Biochemist: The target is the bacterial mRNA interferase MqsR: MEKNKPHCPLQRVKELISEGRFNMTKTATASAAALDFTEEAVMQELLALNRGEFYKSMTTYNNHKVWQDVYRHASAVGMLYVKLTVIEDVLLVSFKELKNDLS

The starting nanobody, numbered sequentially along its chain, is: QVQLQESGGGLVQAGGSLRLSCAASGSIIRFDAMGWYRQAPGKQRELVAVIVGSVTDYADSVKGRFTISRDNAKNTVYLQMDSLRPEDTAVYYCNAFALSAGRRTYWGQGTQVTVSS

Computed backbone of the complex, before any changes:
């Protein structure tokens, strides 16, 4: 399923990140490291997200109750595909180069 | 045992300025993030400003009026508050955390800021 508004308001996401209430999946961690991002640098990029970069919210194939917010984020190293979810804390699910612009 | 101590709060007239300081003591920890939150009576605590390395971010309500900065040598974070309004009245809390120290988050006890009309 998809929707055109964030499941978690960006202001709330930034509040949680600023408190240290965020984690990264193994995949997001590996992808960020391949782009030479430290965890601090990832946090800096998440704080730099703006509302205009929101792309869509979507559920996973296997769990229609968990919404993931997707941002197409402009960074110093190029456009990034950033996907996160908030259950209690922020979980960064994807942090990778945006390739073949999604339509 | 890290302790955060805020200072610089008080009473100020609308349009005035205050500078808050928050100093860390108790151990030598490099914080990845330091920030300021505020809570007015009957409201939820909200993020005011945060600094991570050289990157800053602000709540929309304070952009252009508040400036966060830090002095890493003194392990201190500052909040310069200009053009204060009555709605800025709140208890202001300092916050810090370190990614490498098991993601431990530290909070100060808070300092009252009151802006009179």
């Amino acid at each position: 399923m998809e929707k055109n508004k964030p499941h978690c308001p960006l202001q709330r996401v930034k509040e949680l990140i600023s408190e240290g209430r965020f984690n990264m999946t193994k995949t997001a961690t590996a992808s960020a490291a391949a782009l030479d991002f430290t965890e601090e640098a990832v946090m800096q990029e998440l704080l730099a997200l703006n509302r205009g970069e929101f792309y869509k919210s979507m559920t996973t194939y296997n769990n229609h109750k968990v919404w993931q917010d997707v941002y197409r984020h402009a960074s110093a190293v190029g456009m990034l595909y950033v996907k996160l979810t908030v259950i209690e804390d922020v979980l960064l699910v994807s942090f990778k180069e945006l390739k073949n612009d999604l339509s | 045992q890290v302790q955060l101590q805020e200072s610089g709060g008080g009473l100020v007239q609308a349009g005035g300025s205050l500078r808050l300081s928050c100093a860390a003591s108790g151990s030598i920890i490099r914080f990845d993030a330091m920030g300021w939150y505020r809570q007015a009576p009957g409201k939820q605590r909200e993020l005011v400003a945060v600094i991570v390395g050289s990157v800053t971010d602000y709540a929309d309500s304070v952009k252009g009026r508040f400036t966060i900065s830090r002095d890493n040598a003194k392990n201190t974070v500052y909040l310069q508050m200009d053009s204060l309004r009555p709605e800025d009245t709140a208890v202001y809390y300092c916050n810090a955390f370190a990614l490498s120290a098991g993601r431990r988050t530290y909070w100060g006890q808070g300092t009252q800021v009151t802006v009179s009309s």

Structural biologist: All structures and effects here are computed, not measured, and rest on a model's assessment of the interface.

Biochemist: The first trial is Val50Thr, in the binder's CDR2, where valine rests against target Ser18 and Leu47. Tell me what it does to predicted affinity.

Structural biologist: Lowers it sharply, and the model finds no reliable binding position. Threonine is about valine's size, so a hydroxyl beside the target's leucine is the likely problem. The starting design remains the reference.

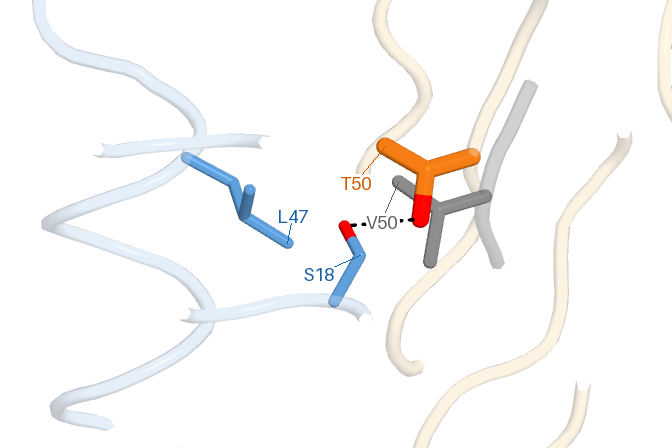
Val50Thr beside target Ser18 and Leu47, with the old side chain gray, the new one orange and target residues blue. Dashes in these pictures mark polar contacts in a single prediction; the text goes by what most predictions agree on, which may be fewer bonds.

Biochemist: Next come Asp57Gly, Phe97Trp and Leu99Gln. Asp57 forms a salt bridge with target Lys14; in CDR3, Phe97 contacts target Gly20 and Met43, and Leu99 target Glu39 and Glu40. Do they compromise predicted binding?

Structural biologist: Yes, severely, leaving the docking uncertain. Glycine cannot keep the salt bridge, but the three effects can't be separated.

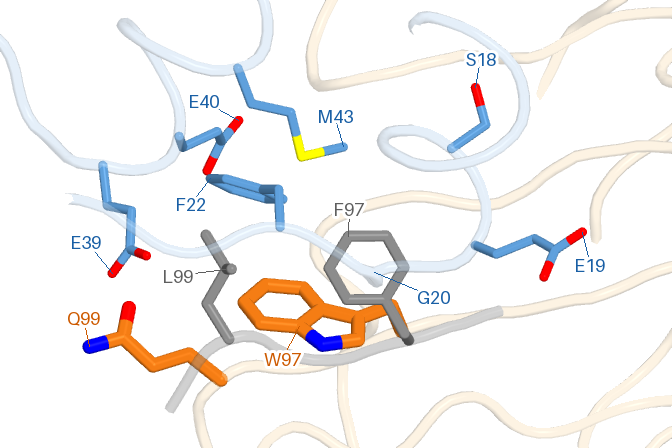
Phe97Trp and Leu99Gln overlaid on the reference pose, near target Gly20, Glu39, Glu40 and Met43.

Biochemist: After Val50Phe, at that contact with target Ser18 and Leu47, is the binder predicted to attach better?

Structural biologist: No, much less well, with no dependable placement. The ring is hydrophobic but probably too bulky.

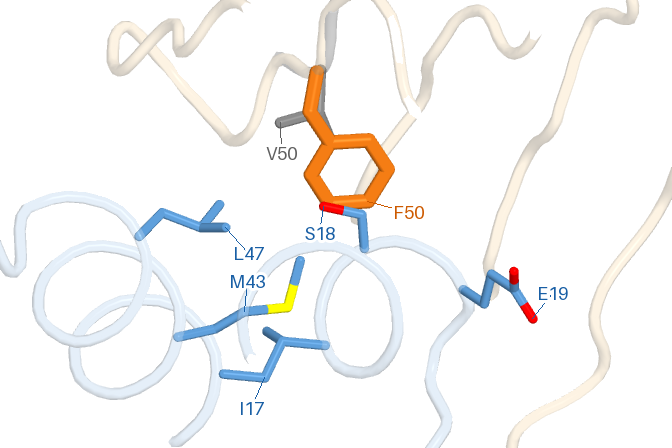
Val50Phe overlaid on the reference pose, near target Ser18 and Leu47.

Biochemist: How do Val55Ser, Asp57Met and Phe97His look? CDR2's Val55 lies against target Gln44, Asp57 pairs with target Lys14, and Phe97 covers target Gly20 and Met43.

Structural biologist: Poor; predicted binding deteriorates greatly and no clear complex emerges. A charge disappears and two nonpolar side chains turn polar, any of which might matter.

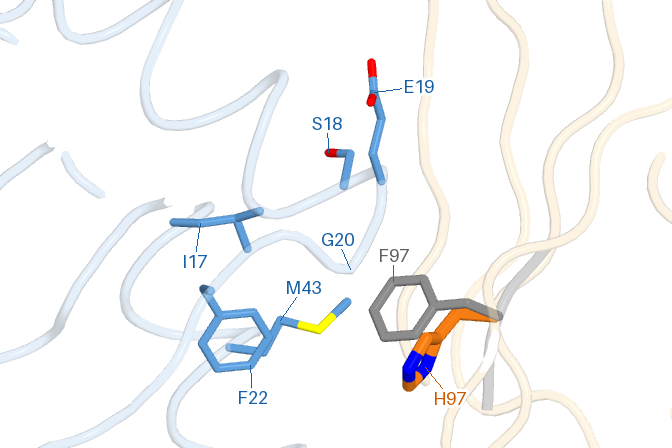
Phe97His overlaid on the reference pose, near target Gly20 and Met43.

Biochemist: CDR3's Ala98 has no consistent target contact. If the binder carried Ala98Asp, would predicted binding get stronger?

Structural biologist: No, it would weaken drastically, with no settled orientation. Contacts don't explain this; perhaps aspartate disturbs the loop.

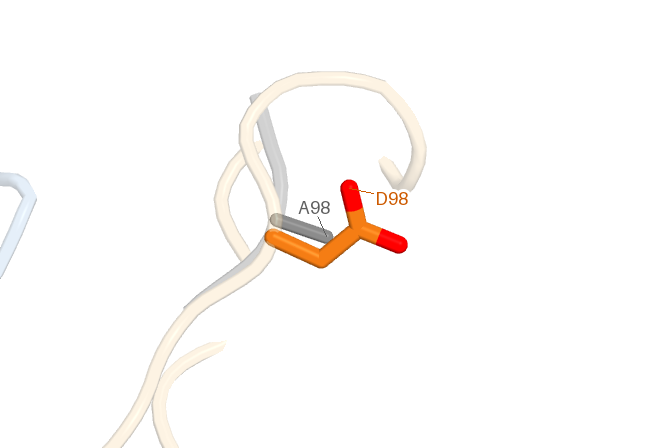
Ala98Asp, with no target residue close enough to draw.

Biochemist: Tell me what Val55Ser alone, at the contact with target Gln44, does to predicted affinity.

Structural biologist: Lowers it steeply, and the arrangement becomes uncertain. Valine's nonpolar bulk seems necessary, and this mutation could by itself account for the earlier triple's loss.

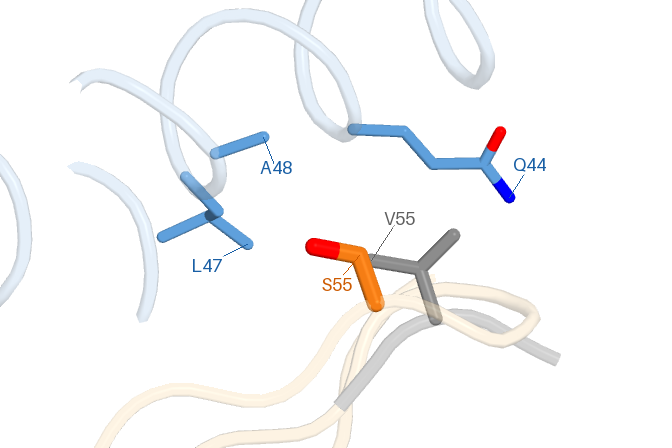
Val55Ser near target Gln44, Leu47 and Ala48.

Biochemist: Asn95, at the base of CDR3, only grazes target Ser18 and Glu19. Does Asn95Asp compromise predicted binding?

Structural biologist: Yes, badly; the model can't place the binder reliably. The shape hardly changes, so repulsion from target Glu19 is a plausible cause.

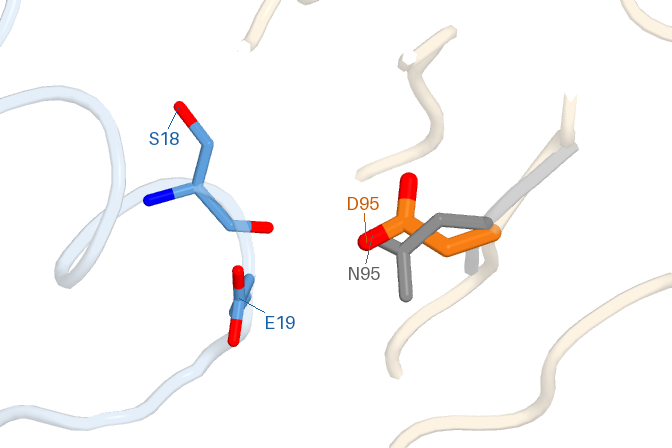
Asn95Asp overlaid on the reference pose, near target Ser18 and Glu19.

Biochemist: Now Asp32Gly, Val52Leu and Gly53Ser. CDR1's Asp32 sits near the like-charged target Glu40. In CDR2, Val52 contacts target Glu40, Gln44 and Leu47, with a backbone hydrogen bond to Gln44, while Gly53 brushes Glu40 and Gln44. Is attachment predicted to improve?

Structural biologist: No, it attaches less well. Gly32 has no lasting contact. Leu52 adds target Met43 but loses the backbone bond, Ser53 hydrogen-bonds to target Gln44, and Val55 reaches target Leu47. Binder Tyr37 loses its bond to target Glu19's backbone, and Leu99 leaves target Glu39. The losses seem to outweigh the gains, though no single mutation can be blamed.

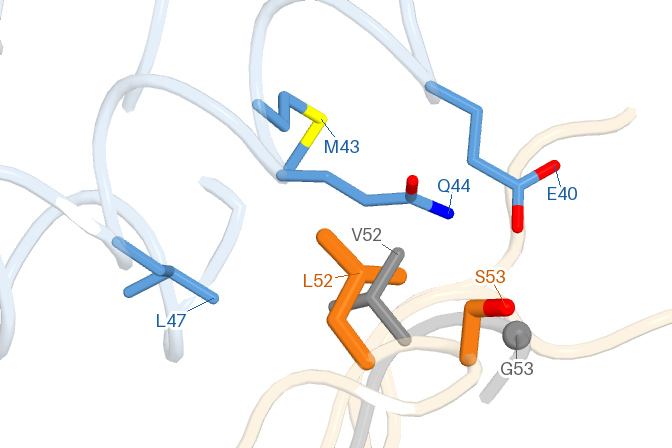
Val52Leu and Gly53Ser near target Glu40, Met43, Gln44 and Leu47.

Biochemist: How does Val52Ile look, at that same contact with target Glu40, Gln44 and Leu47?

Structural biologist: Promising: predicted binding improves, and this becomes the reference. Ile52 trades target Glu40 for Met43 while keeping Leu47, Gln44 and the backbone bond. Binder Asp32 now touches target Glu40, Asp57 touches target Leu47, and Asn95 bonds to target Ser18's backbone. Isoleucine probably fills the hydrophobic patch better while preserving valine's branching near the backbone.

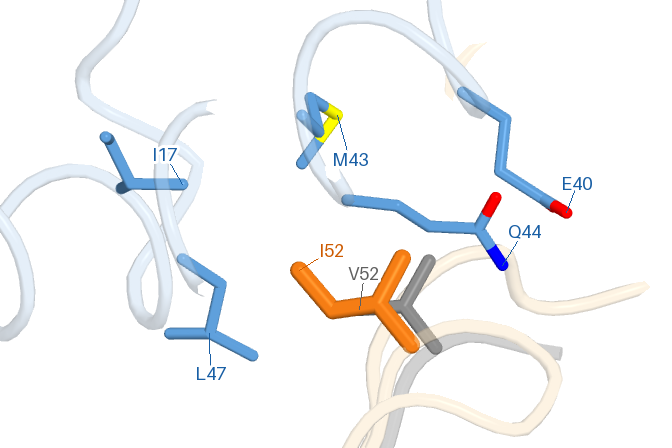
Val52Ile near target Glu40, Met43, Gln44 and Leu47.

Biochemist: Take Val50Gln, Ile52Val and Arg103Trp. Val50 meets target Ser18 and Leu47, and Ile52 target Met43, Gln44 and Leu47. CDR3's Arg103 forms a salt bridge with target Glu39 and bonds to target Phe22's backbone. Would predicted binding get stronger?

Structural biologist: No, it would weaken greatly, with no credible docking. This undoes the isoleucine gain, makes position 50 polar and removes a charge pair; each may contribute.

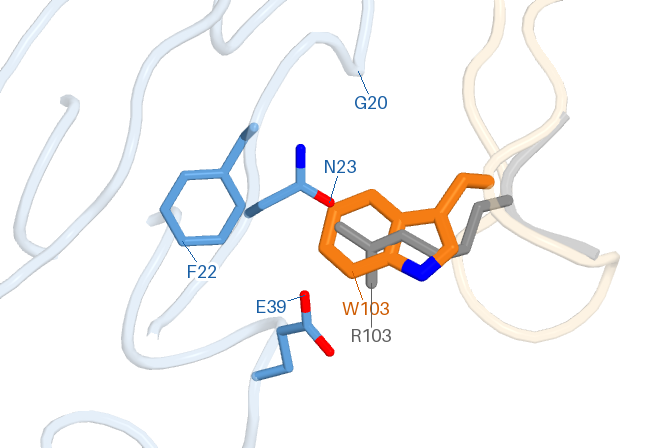
Arg103Trp overlaid on the reference pose, near target Phe22 and Glu39.

Biochemist: CDR1's Ala33 lightly touches target Ser18 and Met43. Tell me what Ala33Ser does to predicted affinity.

Structural biologist: Leaves it essentially unchanged, so the reference keeps alanine. Ser33 just skims target Ser18, and binder Phe97 gains contact with target Glu19. The hydroxyl seems tolerated but finds no partner.

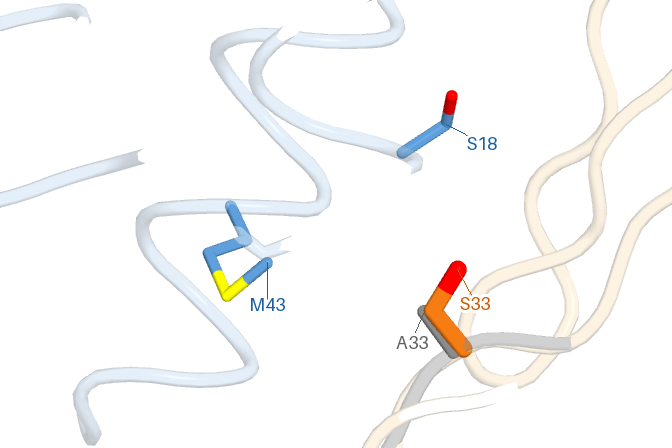
Ala33Ser near target Ser18 and Met43.

Biochemist: Next are Asp57Leu, Phe97Leu and Thr105Val. Asp57 contacts target Lys14 and Leu47, Phe97 target Gly20 and Met43, and CDR3's Thr105 hydrogen-bonds to target Glu19's backbone. Do they compromise predicted binding?

Structural biologist: Yes, heavily, and no trustworthy complex appears. A charge, a ring and a hydroxyl go together, and aliphatic replacements apparently can't compensate.

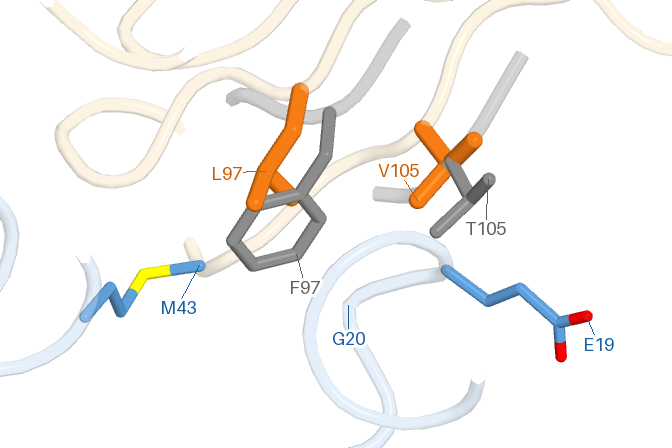
Phe97Leu and Thr105Val near target Glu19, Gly20 and Met43.

Biochemist: After Val50Glu, against target Ser18 and Leu47, is the binder predicted to attach better?

Structural biologist: No, far less well, and its position is unresolved. Burying a charge is probably costly. Together with the other replacements, this suggests a snug nonpolar site.

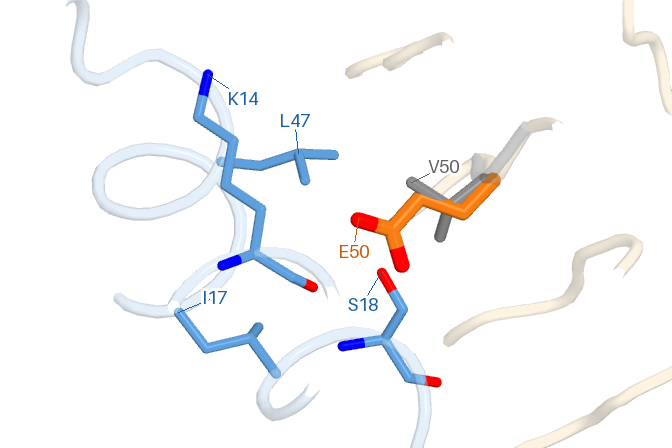
Val50Glu overlaid on the reference pose, near target Lys14, Ser18 and Leu47.

Biochemist: How do Asp32Asn, Ala33Ser and Ala101Gly look? Asp32 presses against target Glu40, Ala33 grazes target Ser18 and Met43, and CDR3's Ala101 has no regular target contact.

Structural biologist: Promising: predicted binding improves, and all three join the reference. Asn32 hydrogen-bonds to target Glu40, Ser33 bonds to target Ser18's backbone as Asn95 lets go of it, and Gly101 stays clear. Phe97 gains target Glu19. Replacing repulsion with a hydrogen bond is a plausible explanation, since Ala33Ser alone is neutral, but no trial isolates Asp32Asn.

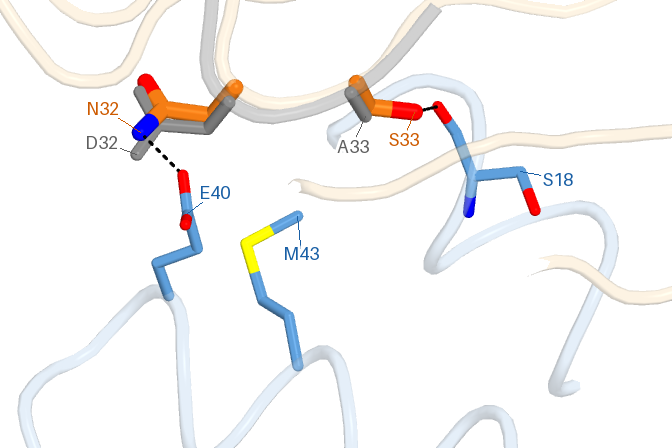
Asp32Asn and Ala33Ser near target Ser18, Glu40 and Met43.

Biochemist: Consider Ser33Asp, Ile52Leu and Leu99His. Ser33 bonds to target Ser18, Ile52 contacts target Met43, Gln44 and Leu47, and Leu99 target Glu39, Glu40 and Met43. Would predicted binding get stronger?

Structural biologist: No, it would weaken dramatically, with no convincing fit. Added negative charge near an acidic surface and altered packing around target Met43 are both suspects.

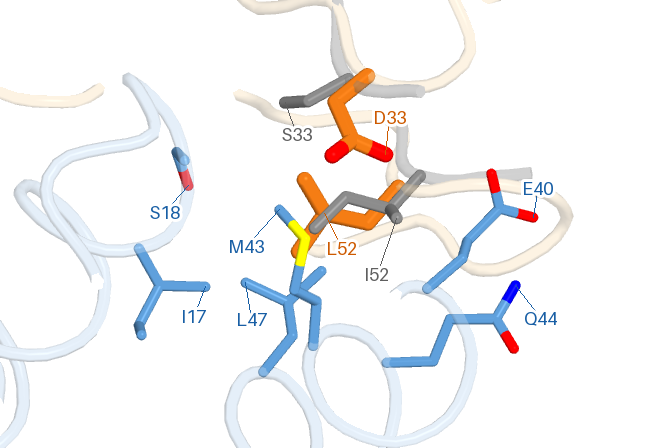
Ile52Leu and Ser33Asp overlaid on the reference pose, near target Ser18, Met43, Gln44 and Leu47.

Biochemist: CDR1's Arg30 forms a salt bridge with target Glu40, Gly53 brushes target Glu40 and Gln44, and Asn95 rests on target Glu19. Tell me what Arg30Ser, Gly53Phe and Asn95Gly do to predicted affinity.

Structural biologist: They lower it substantially. Ser30 and Gly95 lose steady contact, and Phe53's ring still only grazes the target. Binder Tyr37 switches its bond from target Glu15's backbone to Ser18, and Val55 gains target Leu47. The missing salt bridge may matter, but the effects are entangled.

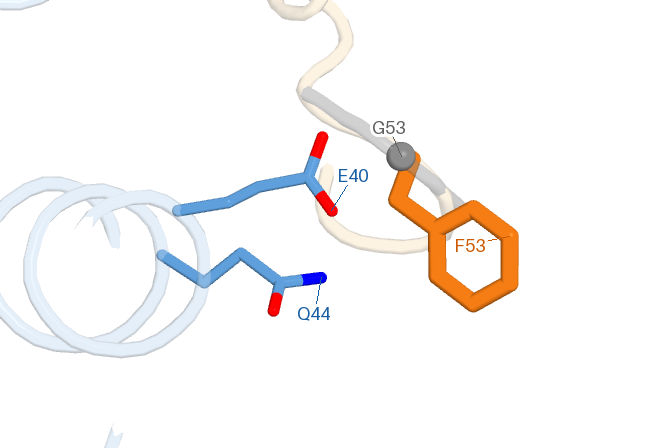
Gly53Phe near target Glu40 and Gln44.

Biochemist: Which design is best overall?

Structural biologist: The one carrying Asp32Asn, Ala33Ser, Val52Ile and Ala101Gly, with a confidently modelled interface and far better predicted binding than the start: QVQLQESGGGLVQAGGSLRLSCAASGSIIRFNSMGWYRQAPGKQRELVAVIIGSVTDYADSVKGRFTISRDNAKNTVYLQMDSLRPEDTAVYYCNAFALSGGRRTYWGQGTQVTVSS

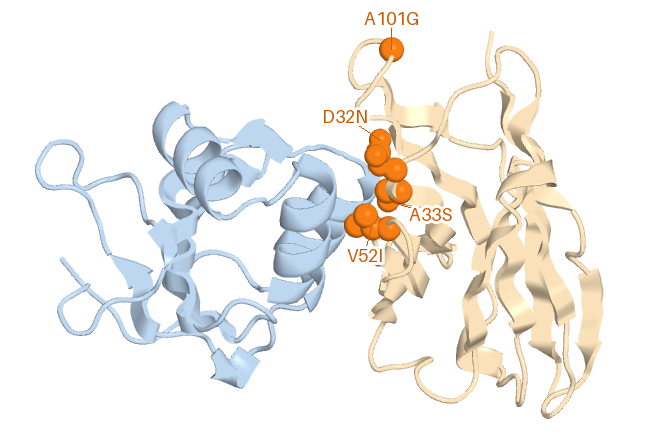
The final complex, with the target pale blue, the binder pale orange and side chains that differ from the start as orange spheres.

Biochemist: What does this target want from a binder?

Structural biologist: The predictions favor a closely fitted nonpolar core against target Ser18, Met43, Gln44 and Leu47: valine at binder positions 50 and 55, and isoleucine at 52. Binder Phe97 and Leu99 extend that surface, though they change only in combined trials.

Around the core, the favored design pairs binder Arg30, Arg103, Asp57 and Asp60 with target Glu40, Glu39, Lys14 and Arg51, respectively. Neutral polar side chains at binder 32 and 33 supply hydrogen bonds, as do Tyr37 and Thr105 to the target's backbone. The predictions disfavor polarity or bulk at binder 50, serine at 55, and aspartate at 95 or 98.